Nanobody candidates against a Curtobacterium pyridoxamine 5'-phosphate oxidase family protein

The target was a pyridoxamine 5'-phosphate oxidase family protein from unclassified Curtobacterium, and the binder was a nanobody, numbered sequentially along its chain.

Target sequence: MNETHDVVGSTPIDERVLVLEADQCWTRLHRARVARVAFRTAESLEIVPVNIVAEDRRIVFATSSPAVLDAVHDRRELVVEADEHDGWTAWSVVVHGTGHLPDTRTVTARRLRSMLPVPGHTVVVVEPTAVSGRLFDQAAP

Starting nanobody, the first incumbent: QVQLQESGGGLVQAGGSLRLSCAASGSSSPITMMGWYRQAPGKQREFVAISGTKTTREAGSVKGRFTISRDNAKNTVYLQMNSLEPEDTAVYYCNVDDEEGPYWGQGTQVTVSA

The predicted pose of the binder on its target:
Amino acid sequence: MNETHDVVGSTPIDERVLVLEADQCWTRLHRARVARVAFRTAESLEIVPVNIVAEDRRIVFATSSPAVLDAVHDRRELVVEADEHDGWTAWSVVVHGTGHLPDTRTVTARRLRSMLPVPGHTVVVVEPTAVSGRLFDQAAP
Amino acid sequence: QVQLQESGGGLVQAGGSLRLSCAASGSSSPITMMGWYRQAPGKQREFVAISGTKTTREAGSVKGRFTISRDNAKNTVYLQMNSLEPEDTAVYYCNVDDEEGPYWGQGTQVTVSA
């Protein structure tokens, strides 16, 4: 993320970017359906697309990826990015956190599975440690 | 089904002032951002001002002349436009954001005569 362009002085282009407050980030994540999950393995930095649900300031997704599940079991950092645009504006939000698997016997876990109904996939809940986001103009000619 | 009611536009002489308002109703979740964008004929739409719940930002081209404010109890955002110039002539659009969408107003014409 590049936060500044101030070496040469101000330009109008840099002022088209608004840094989002946390509540504004979660408002947008609540609407998002697809995100990217980044995580580290012993050999590589990996990124995979997932369908998501944002709830209670947590990100929930379902996966069958052994690499993602290993990262979750090892409590490795997950980074989740979502973005959208509507022809007028665009936004991007990044969430840092760790994942855990909900107890499959709970009412909560059953509800989360019904929101992400992918057979054979495991539900992962991401507990955030940081959220950040940006909003910028994306005018259509 | 947020409904936006915009008002306050019109014709004004250069150097004059206008105050735009936009009232949002029907939101079922907190409105976390309200703001204003504008589009002049034949030009790209541009950001004017945005207010979150605690912070505001006005575009550099209007900084010092325009001030955004909001009344959270009324879910209403205001744009005080002072020292208006002919290049401020545009349709001004209210923008509101909650968990269900961004919502856009139908636009309010502001015309600044020399």
């Amino acid at each position: 993320m590049n936060e500044t362009h101030d070496v040469v002085g101000s330009t109008p282009i840099d002022e088209r970017v608004l840094v989002l407050e946390a509540d504004q980030c979660w408002t947008r994540l609540h609407r998002a359906r697809v995100a990217r999950v980044a995580f580290r393995t012993a050999e590589s930095l990996e990124i995979v697309p997932v369908n998501i649900v944002a709830e209670d300031r947590r990100i929930v997704f379902a996966t069958s990826s052994p690499a993602v599940l290993d990262a979750v079991h090892d409590r490795r950092e997950l980074v989740v990015e979502a973005d959208e645009h509507d022809g007028w504006t665009a936004w991007s939000v990044v969430v840092h956190g760790t994942g855990h698997l909900p107890d499959t016997r709970t009412v909560t876990a059953r509800r989360l599975r019904s929101m992400l109904p992918v057979p054979g996939h495991t539900v992962v809940v991401v507990e955030p440690t940081a959220v950040s986001g940006r909003l910028f103009d994306q005018a259509a000619p | 089904q947020v409904q936006l009611q915009e008002s306050g536009g019109g014709l004004v002489q250069a150097g004059g002032s206008l105050r735009l308002s936009c009232a949002a109703s029907g939101s079922s979740s907190p409105i976390t951002m309200m703001g204003w964008y504008r589009q002049a004929p034949g030009k790209q739409r541009e950001f004017v001002a945005i207010s979150g719940t605690k912070t505001t930002r006005e575009a550099g081209s209007v900084k010092g002349r325009f001030t955004i404010s909001r009344d959270n109890a009324k879910n209403t955002v205001y744009l005080q436009m002072n020292s208006l110039e002919p290049e401020d002539t545009a349709v001004y659009y209210c923008n509101v954001d909650d968990e269900e969408g961004p919502y856009w107003g139908q636009g309010t014409q502001v015309t600044v005569s020399a």

Every structure and every binding outcome below was computed from models, and none has been tested by experiment.

The first candidate carried T55Y/E100Y/P102Y, which was predicted to make binding much weaker, so the incumbent stayed. Thr55, in CDR2, had hydrogen-bonded to the target's Glu21 through both backbone and side chain. In CDR3, Pro102 had packed against the target's Arg31, with Glu100 only grazing it. The model reached no trustworthy placement for the three tyrosines, so their new contacts are unknown. Tyrosine keeps a hydroxyl but is far larger than threonine, which may have been too much beside Glu21.

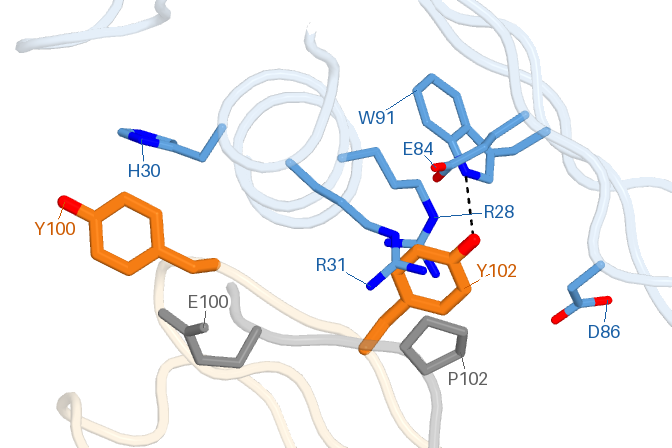
Close-up of E100Y/P102Y, with old side chains in gray, new ones in orange and target residues in blue, including Arg28, His30, Arg31 and Asp86. These views use one predicted model apiece and draw its polar contacts as dashes; some don't hold up in repeat predictions, and the text doesn't count them.

From what the model said, I50L/E100V/P102L likely diminished binding by a wide margin, and the incumbent was kept. Ile50, in CDR2, had packed on the target's Leu18, while Leu50 hardly met it. In CDR3, Val100 still grazed Arg31, and Leu102 touched Arg31, Asp86 and Thr89 only lightly. The binder's Glu99 gained packing on Thr27, evidently without making up the difference. Isoleucine and leucine are equally greasy, so the looser fit on Leu18 was probably a matter of shape.

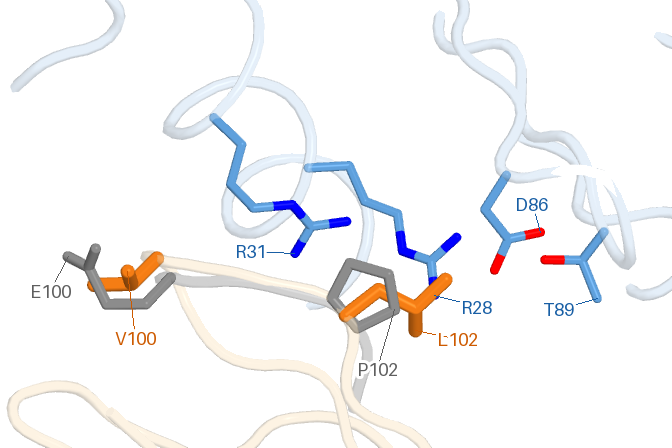
Close-up of E100V/P102L, with the target's Arg28, Arg31, Asp86 and Thr89.

Here was the call for T55I/P102D: predicted binding was far down, and neither substitution was carried forward. The pose was too uncertain to show what either new residue touched. Ile55 could not have replaced the side-chain hydrogen bond that Thr55 made to Glu21, which may have contributed. Asp102 should have suited the positive charge of Arg31, so charge at that position does not account for the drop.

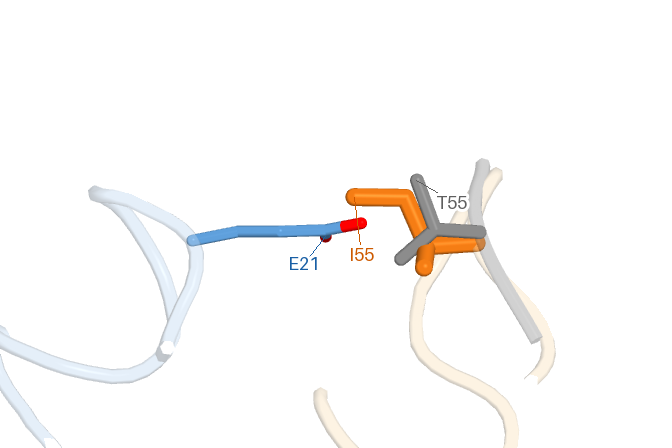
Close-up of T55I, laid onto the earlier design's pose, with the target's Glu21.

T32L/E100W/P102R on the binder: predicted binding was far down vs. the incumbent, which remained in place. Thr32, in CDR1, had packed on the target's Asp23 and Gln24, with a backbone hydrogen bond to Gln24 and a side-chain one to Thr27. No reliable pose emerged for the candidate, so the fate of those contacts is open. In CDR3, E100W removed a negative charge near Arg31 and P102R added a positive one, a combination likely to be unfavorable there.

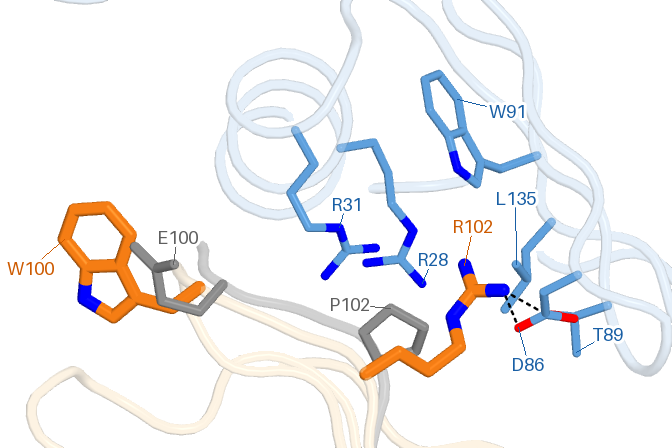
Close-up of E100W/P102R, with the target's Arg28, Arg31, Asp86, Thr89, Trp91 and Leu135.

The next candidate, E100Y/P102Y, was predicted to make binding much weaker, and the incumbent held. This was the first candidate's CDR3 pair without T55Y, so the pair was enough for a large predicted loss by itself. Glu100 had only brushed Arg31 and Pro102 had packed on it; the new tyrosines could not be placed with confidence. Losing the negative charge of Glu100 near Arg31 may have mattered, though the contacts do not settle it.

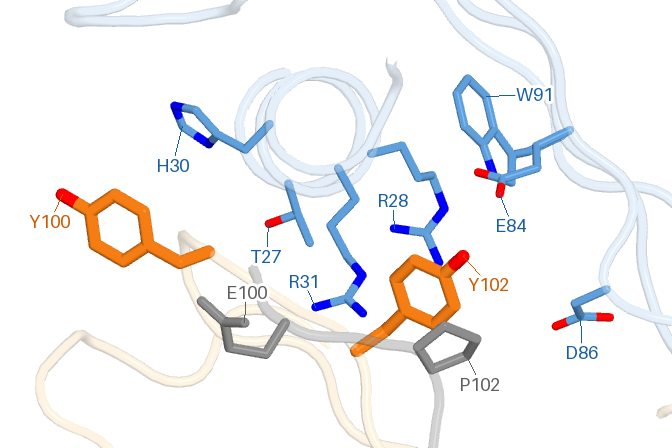
Close-up of E100Y/P102Y, with the target's Thr27, Arg28, His30, Arg31, Glu84, Asp86 and Trp91.

From what the model said, D97L/D98S likely diminished binding severely, leaving the incumbent unchanged. Both positions lie in CDR3. Asp97 had formed salt bridges with the target's Arg28 and Arg31, and the backbone of Asp98 had hydrogen-bonded to Arg31. The candidate's pose could not be trusted at either site. Leucine has no charge to offer two arginines, which probably explains part of the loss.

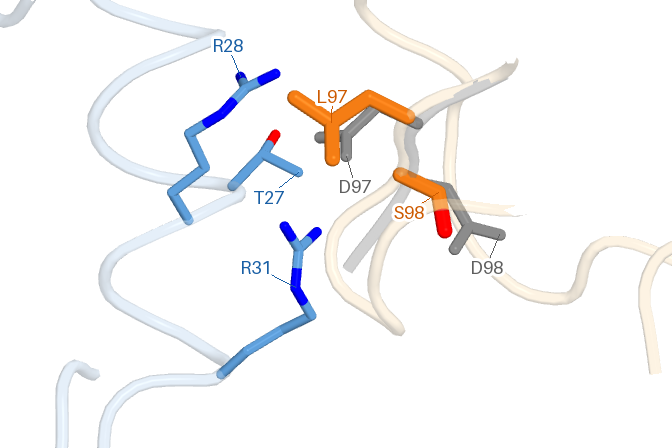
Close-up of D97L/D98S, laid onto the earlier design's pose, with the target's Thr27, Arg28 and Arg31.

Here was the call for D97K/G101S: predicted binding was far down, and the incumbent stood. The salt bridges from Asp97 to Arg28 and Arg31 were at stake, as was a backbone hydrogen bond from Gly101, also in CDR3, to Arg31. The model gave no dependable new contacts. Lys97 would have set a positive charge near two others, so repulsion was a likely contributor; the effect of G101S cannot be separated.

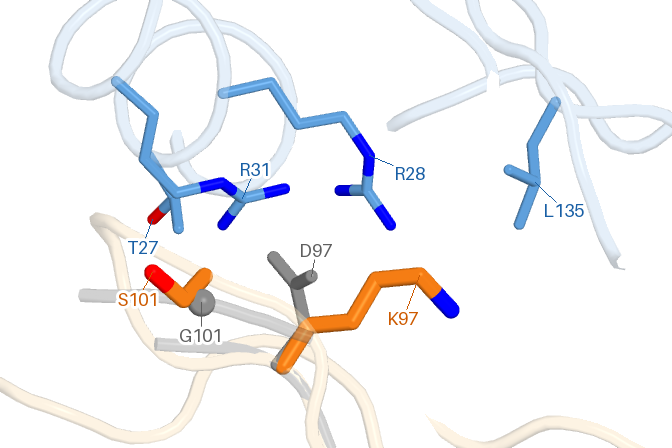
Close-up of D97K/G101S, laid onto the earlier design's pose, with the target's Thr27, Arg28, Arg31 and Leu135.

M33L/A59F/D98E on the binder: predicted binding was up vs. the incumbent, and all three substitutions were carried forward. In CDR1, Met33 had packed on Gln24 and Leu135, while Leu33 packed on Gln24 and Leu18. In CDR2, Ala59 had hardly reached Glu15, whereas Phe59 packed on both Glu15 and Leu18. Glu98 kept the backbone hydrogen bond to Arg31. The framework residue Phe47 gained packing on Arg16, Val17 and Leu135, although Thr53 lost its hydrogen bond to Glu21. The added greasy contact probably helped, but the three substitutions were not tested apart.

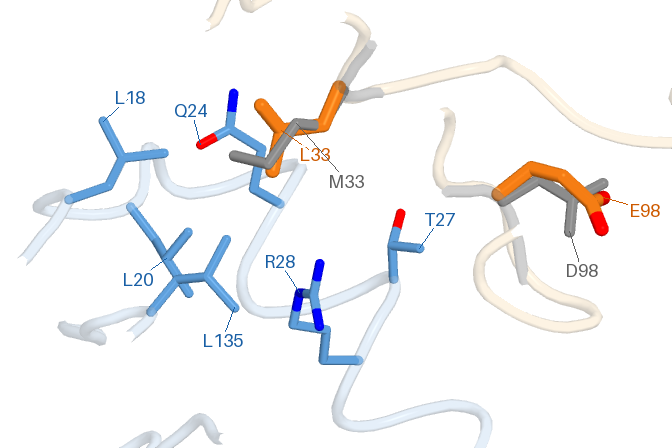
Close-up of M33L/D98E, with the target's Leu18, Leu20, Gln24, Thr27, Arg28 and Leu135.

Against this new incumbent, F59L/E100N/P102M was predicted to make binding weaker, and it was not adopted. Leu59 still packed on Glu15 but lost Leu18, and Phe47 gave up its packing on Arg16, Val17 and Leu135. In CDR3, Asn100 grazed Arg31 much as Glu100 had, while Met102 packed on Asp86 where Pro102 had lightly touched Arg31. Leucine is smaller than phenylalanine and lacks its flat ring, so it may have covered this patch less well.

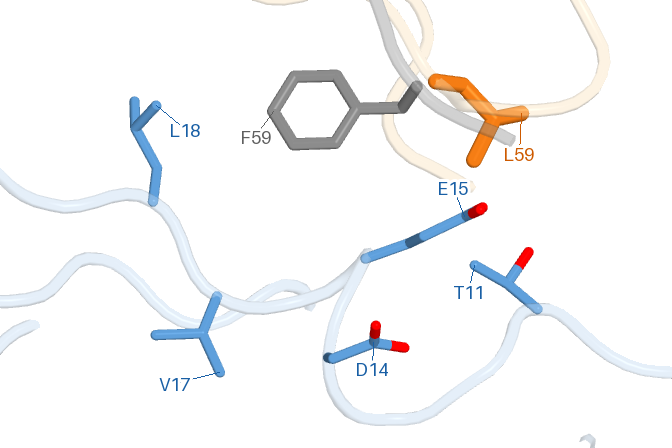
Close-up of F59L, with the target's Thr11, Asp14, Glu15, Val17 and Leu18.

From what the model said, R57Y/E98W/E99Q likely diminished binding by a large amount, so the incumbent remained. Arg57, in CDR2, had formed a salt bridge with Glu15 and hydrogen-bonded to the backbone of Asp14; Tyr57 only skimmed Glu15. In CDR3, Trp98 kept the backbone hydrogen bond to Arg31, and Gln99 kept its packing on His30 and added a hydrogen bond to it. Tyr93 also gained packing on Trp88, but Phe59 lost Leu18. Tyrosine carries no positive charge to pair with Glu15, a plausible reason for the drop.

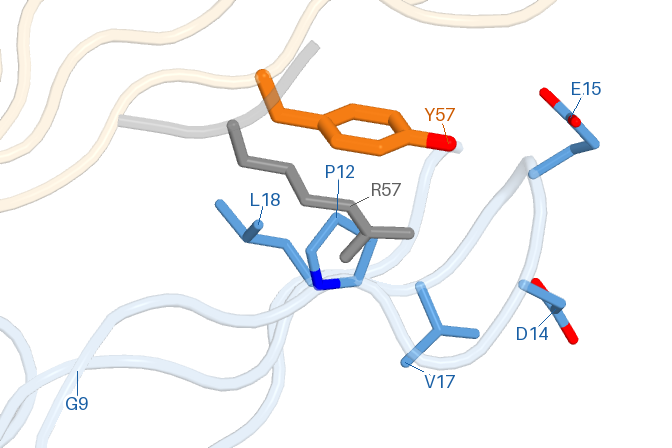
Close-up of R57Y, with the target's Gly9, Pro12, Asp14, Glu15, Val17 and Leu18.

Here was the call for R57K/F59A: predicted binding was far down, and the incumbent kept its place. Lys57 hydrogen-bonded to the backbone of Asp14 and Val17 and packed on Leu18, but the salt bridge with Glu15 was gone. Ala59 held no lasting contact with the target, and Phe47 lost Arg16, Val17 and Leu135. Alanine is probably too small to replace the phenylalanine's packing, though the share due to R57K is unknown.

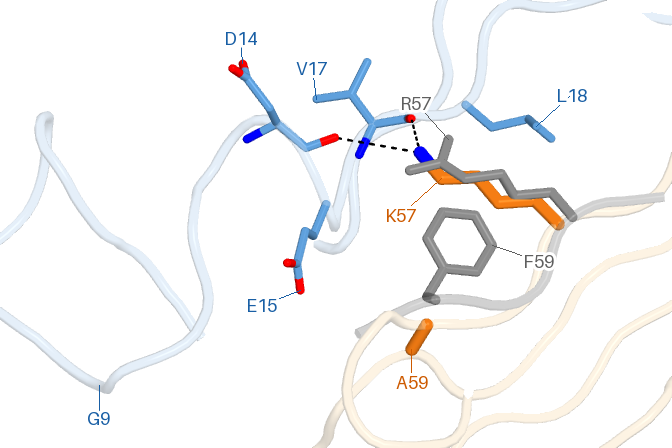
Close-up of R57K/F59A, with the target's Gly9, Asp14, Glu15, Val17 and Leu18.

F59Y/P102A on the binder: predicted binding was far down vs. the incumbent, which was retained. Tyr59 still packed on Glu15 but not on Leu18. Phe47 lost Val17, and Arg57 lost its salt bridge with Glu15. Ala102 grazed Arg31 just as Pro102 had. The hydroxyl of tyrosine may have suited greasy Leu18 less well, but these contacts do not fully explain so large a drop.

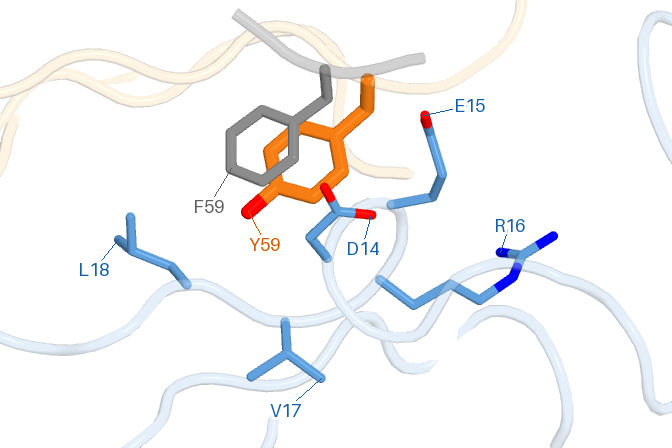
Close-up of F59Y, with the target's Asp14, Glu15, Arg16, Val17 and Leu18.

The candidate R57K/F59A/E99L was predicted to make binding much weaker, and nothing was carried forward. Lys57 hydrogen-bonded to the backbone of Val17 and packed on Leu18, without the salt bridge to Glu15, and Ala59 had no stable contact. Leu99 still packed on His30. Phe47 gained Leu18 but lost Arg16, Val17 and Leu135, while Thr53 gained a hydrogen bond to Glu21. The R57K/F59A pair had already been predicted far worse without E99L, and the loss of aromatic bulk at position 59 is again a likely part of the reason.

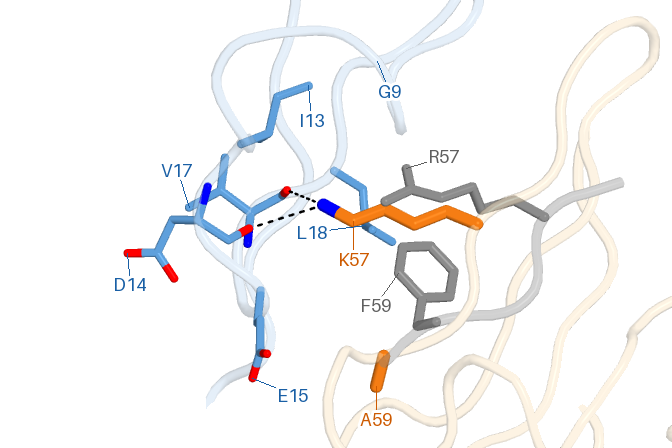
Close-up of R57K/F59A, with the target's Gly9, Ile13, Asp14, Glu15, Val17 and Leu18.

From what the model said, I50F/G52D likely diminished binding strongly, and the incumbent stayed. Both residues lie in CDR2, where Ile50 had packed on Leu18 and Gly52 had made slight contact with Glu21 and Gln24. The pose was not reliable enough to say what replaced them. Asp52 would have brought a negative charge near Glu21, so repulsion may have played a part.

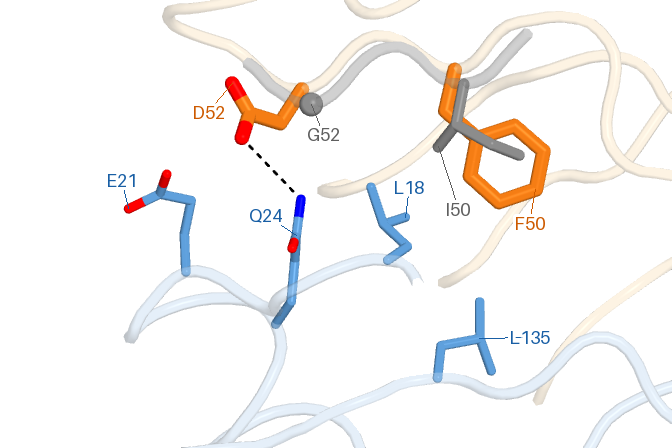
Close-up of I50F/G52D, with the target's Leu18, Glu21, Gln24 and Leu135.

Here was the call for T32R/F59L/D97W: predicted binding was far down, and the incumbent was unchanged. The candidate put at risk Thr32's contacts with Asp23, Gln24 and Thr27, Phe59's packing on Glu15 and Leu18, and Asp97's salt bridges to Arg28 and Arg31. No credible pose showed what survived. Tryptophan is neutral and cannot form those salt bridges, which probably counted against it.

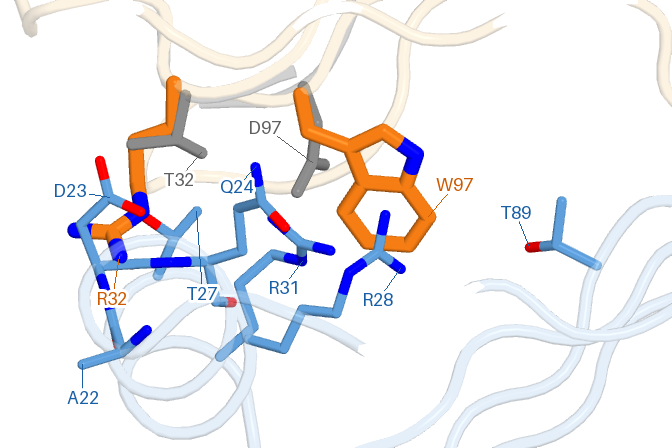
Close-up of T32R/D97W, laid onto the earlier design's pose, with the target's Asp23, Gln24, Thr27, Arg28 and Arg31.

R57N/G101A on the binder: predicted binding was far down vs. the incumbent, so neither substitution was kept. The binder shifted on the target. Asn57 packed on Leu18 but lost both the salt bridge with Glu15 and the hydrogen bond to the backbone of Asp14, and Gly60 lost its backbone hydrogen bond to Glu15. Ala101 grazed Arg31, as Gly101 had. Asparagine is shorter than arginine and uncharged, so it was probably a poor partner for Glu15.

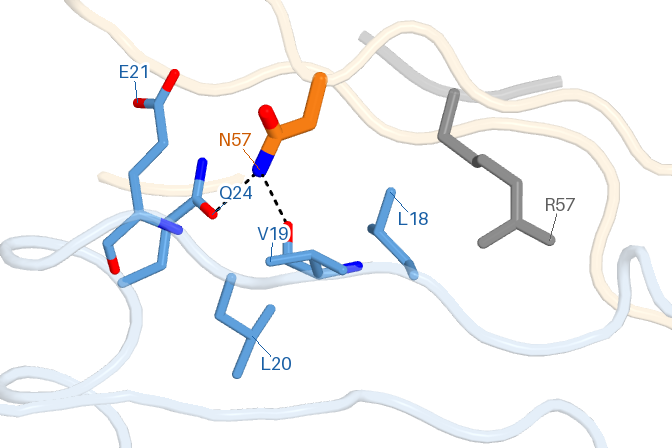
Close-up of R57N, with the old binder laid onto the new pose and the target's Leu18, Val19, Leu20, Glu21 and Gln24.

The candidate T32V/T53S was predicted to make binding stronger, and both substitutions were carried forward. Val32 kept its packing on Asp23 and Gln24 and its backbone hydrogen bond to Gln24; it exchanged the side-chain hydrogen bond to Thr27 for packing on that residue. In CDR2, Thr53 had hydrogen-bonded to Asp23. Ser53 did so too, and added hydrogen bonds to Glu21 through side chain and backbone. Neighboring Lys54 gained a backbone hydrogen bond to Glu21 and packed on it. The smaller serine may have let the loop sit closer to Glu21, but the two substitutions were not separated.

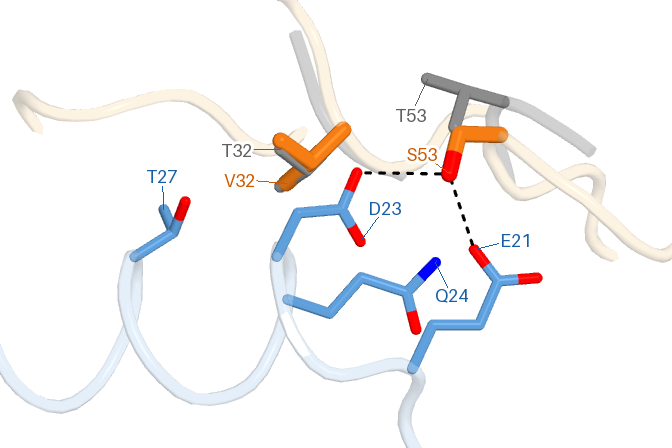
Close-up of T32V/T53S, with the target's Glu21, Asp23, Gln24 and Thr27.

That candidate was the overall best. It differed from the starting nanobody by T32V/M33L/T53S/A59F/D98E, was predicted to bind better, and had a confidently modeled interface.

Final nanobody: QVQLQESGGGLVQAGGSLRLSCAASGSSSPIVLMGWYRQAPGKQREFVAISGSKTTREFGSVKGRFTISRDNAKNTVYLQMNSLEPEDTAVYYCNVDEEEGPYWGQGTQVTVSA

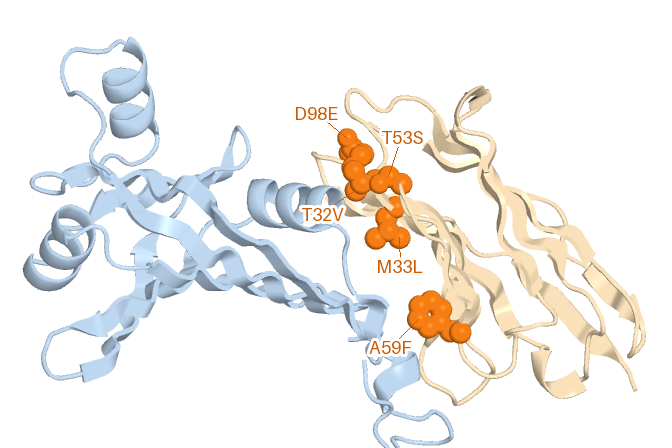
The whole final complex, with the target in pale blue, the binder in pale orange and the side chains that differ from the start as orange spheres.

The predictions favor a binder that meets this target with three kinds of chemistry. The first is a greasy patch around the target's Leu18, covered by Leu33, Phe47, Ile50 and Phe59. At position 59, phenylalanine was favored, while candidates with leucine, tyrosine or alanine all fell, always alongside other substitutions. Ile50 also looks worth keeping, since leucine and phenylalanine appeared there only in losing combinations.

The second is polar and charged contact with the target's acidic residues. Arg57 pairs with Glu15, and lysine, asparagine and tyrosine were all part of weaker candidates. Small hydroxyl residues at 53 and 55 suit Glu21, with Ser53 also reaching Asp23. Nearby, valine at 32 was favored beside Thr27, whereas leucine and arginine occurred only in candidates that fell.

The third is negative charge in CDR3 facing Arg28 and Arg31. Asp97 is the clearest case: leucine, lysine and tryptophan all came with large predicted losses. Glu100 and Pro102 touch the target only lightly, yet no candidate that changed them was predicted to improve, for reasons the contacts leave unclear. The predictions therefore advise against losing the acid at 97, adding an acid at 52 near Glu21, trimming the ring at 59, or altering 100 and 102 without testing each change alone.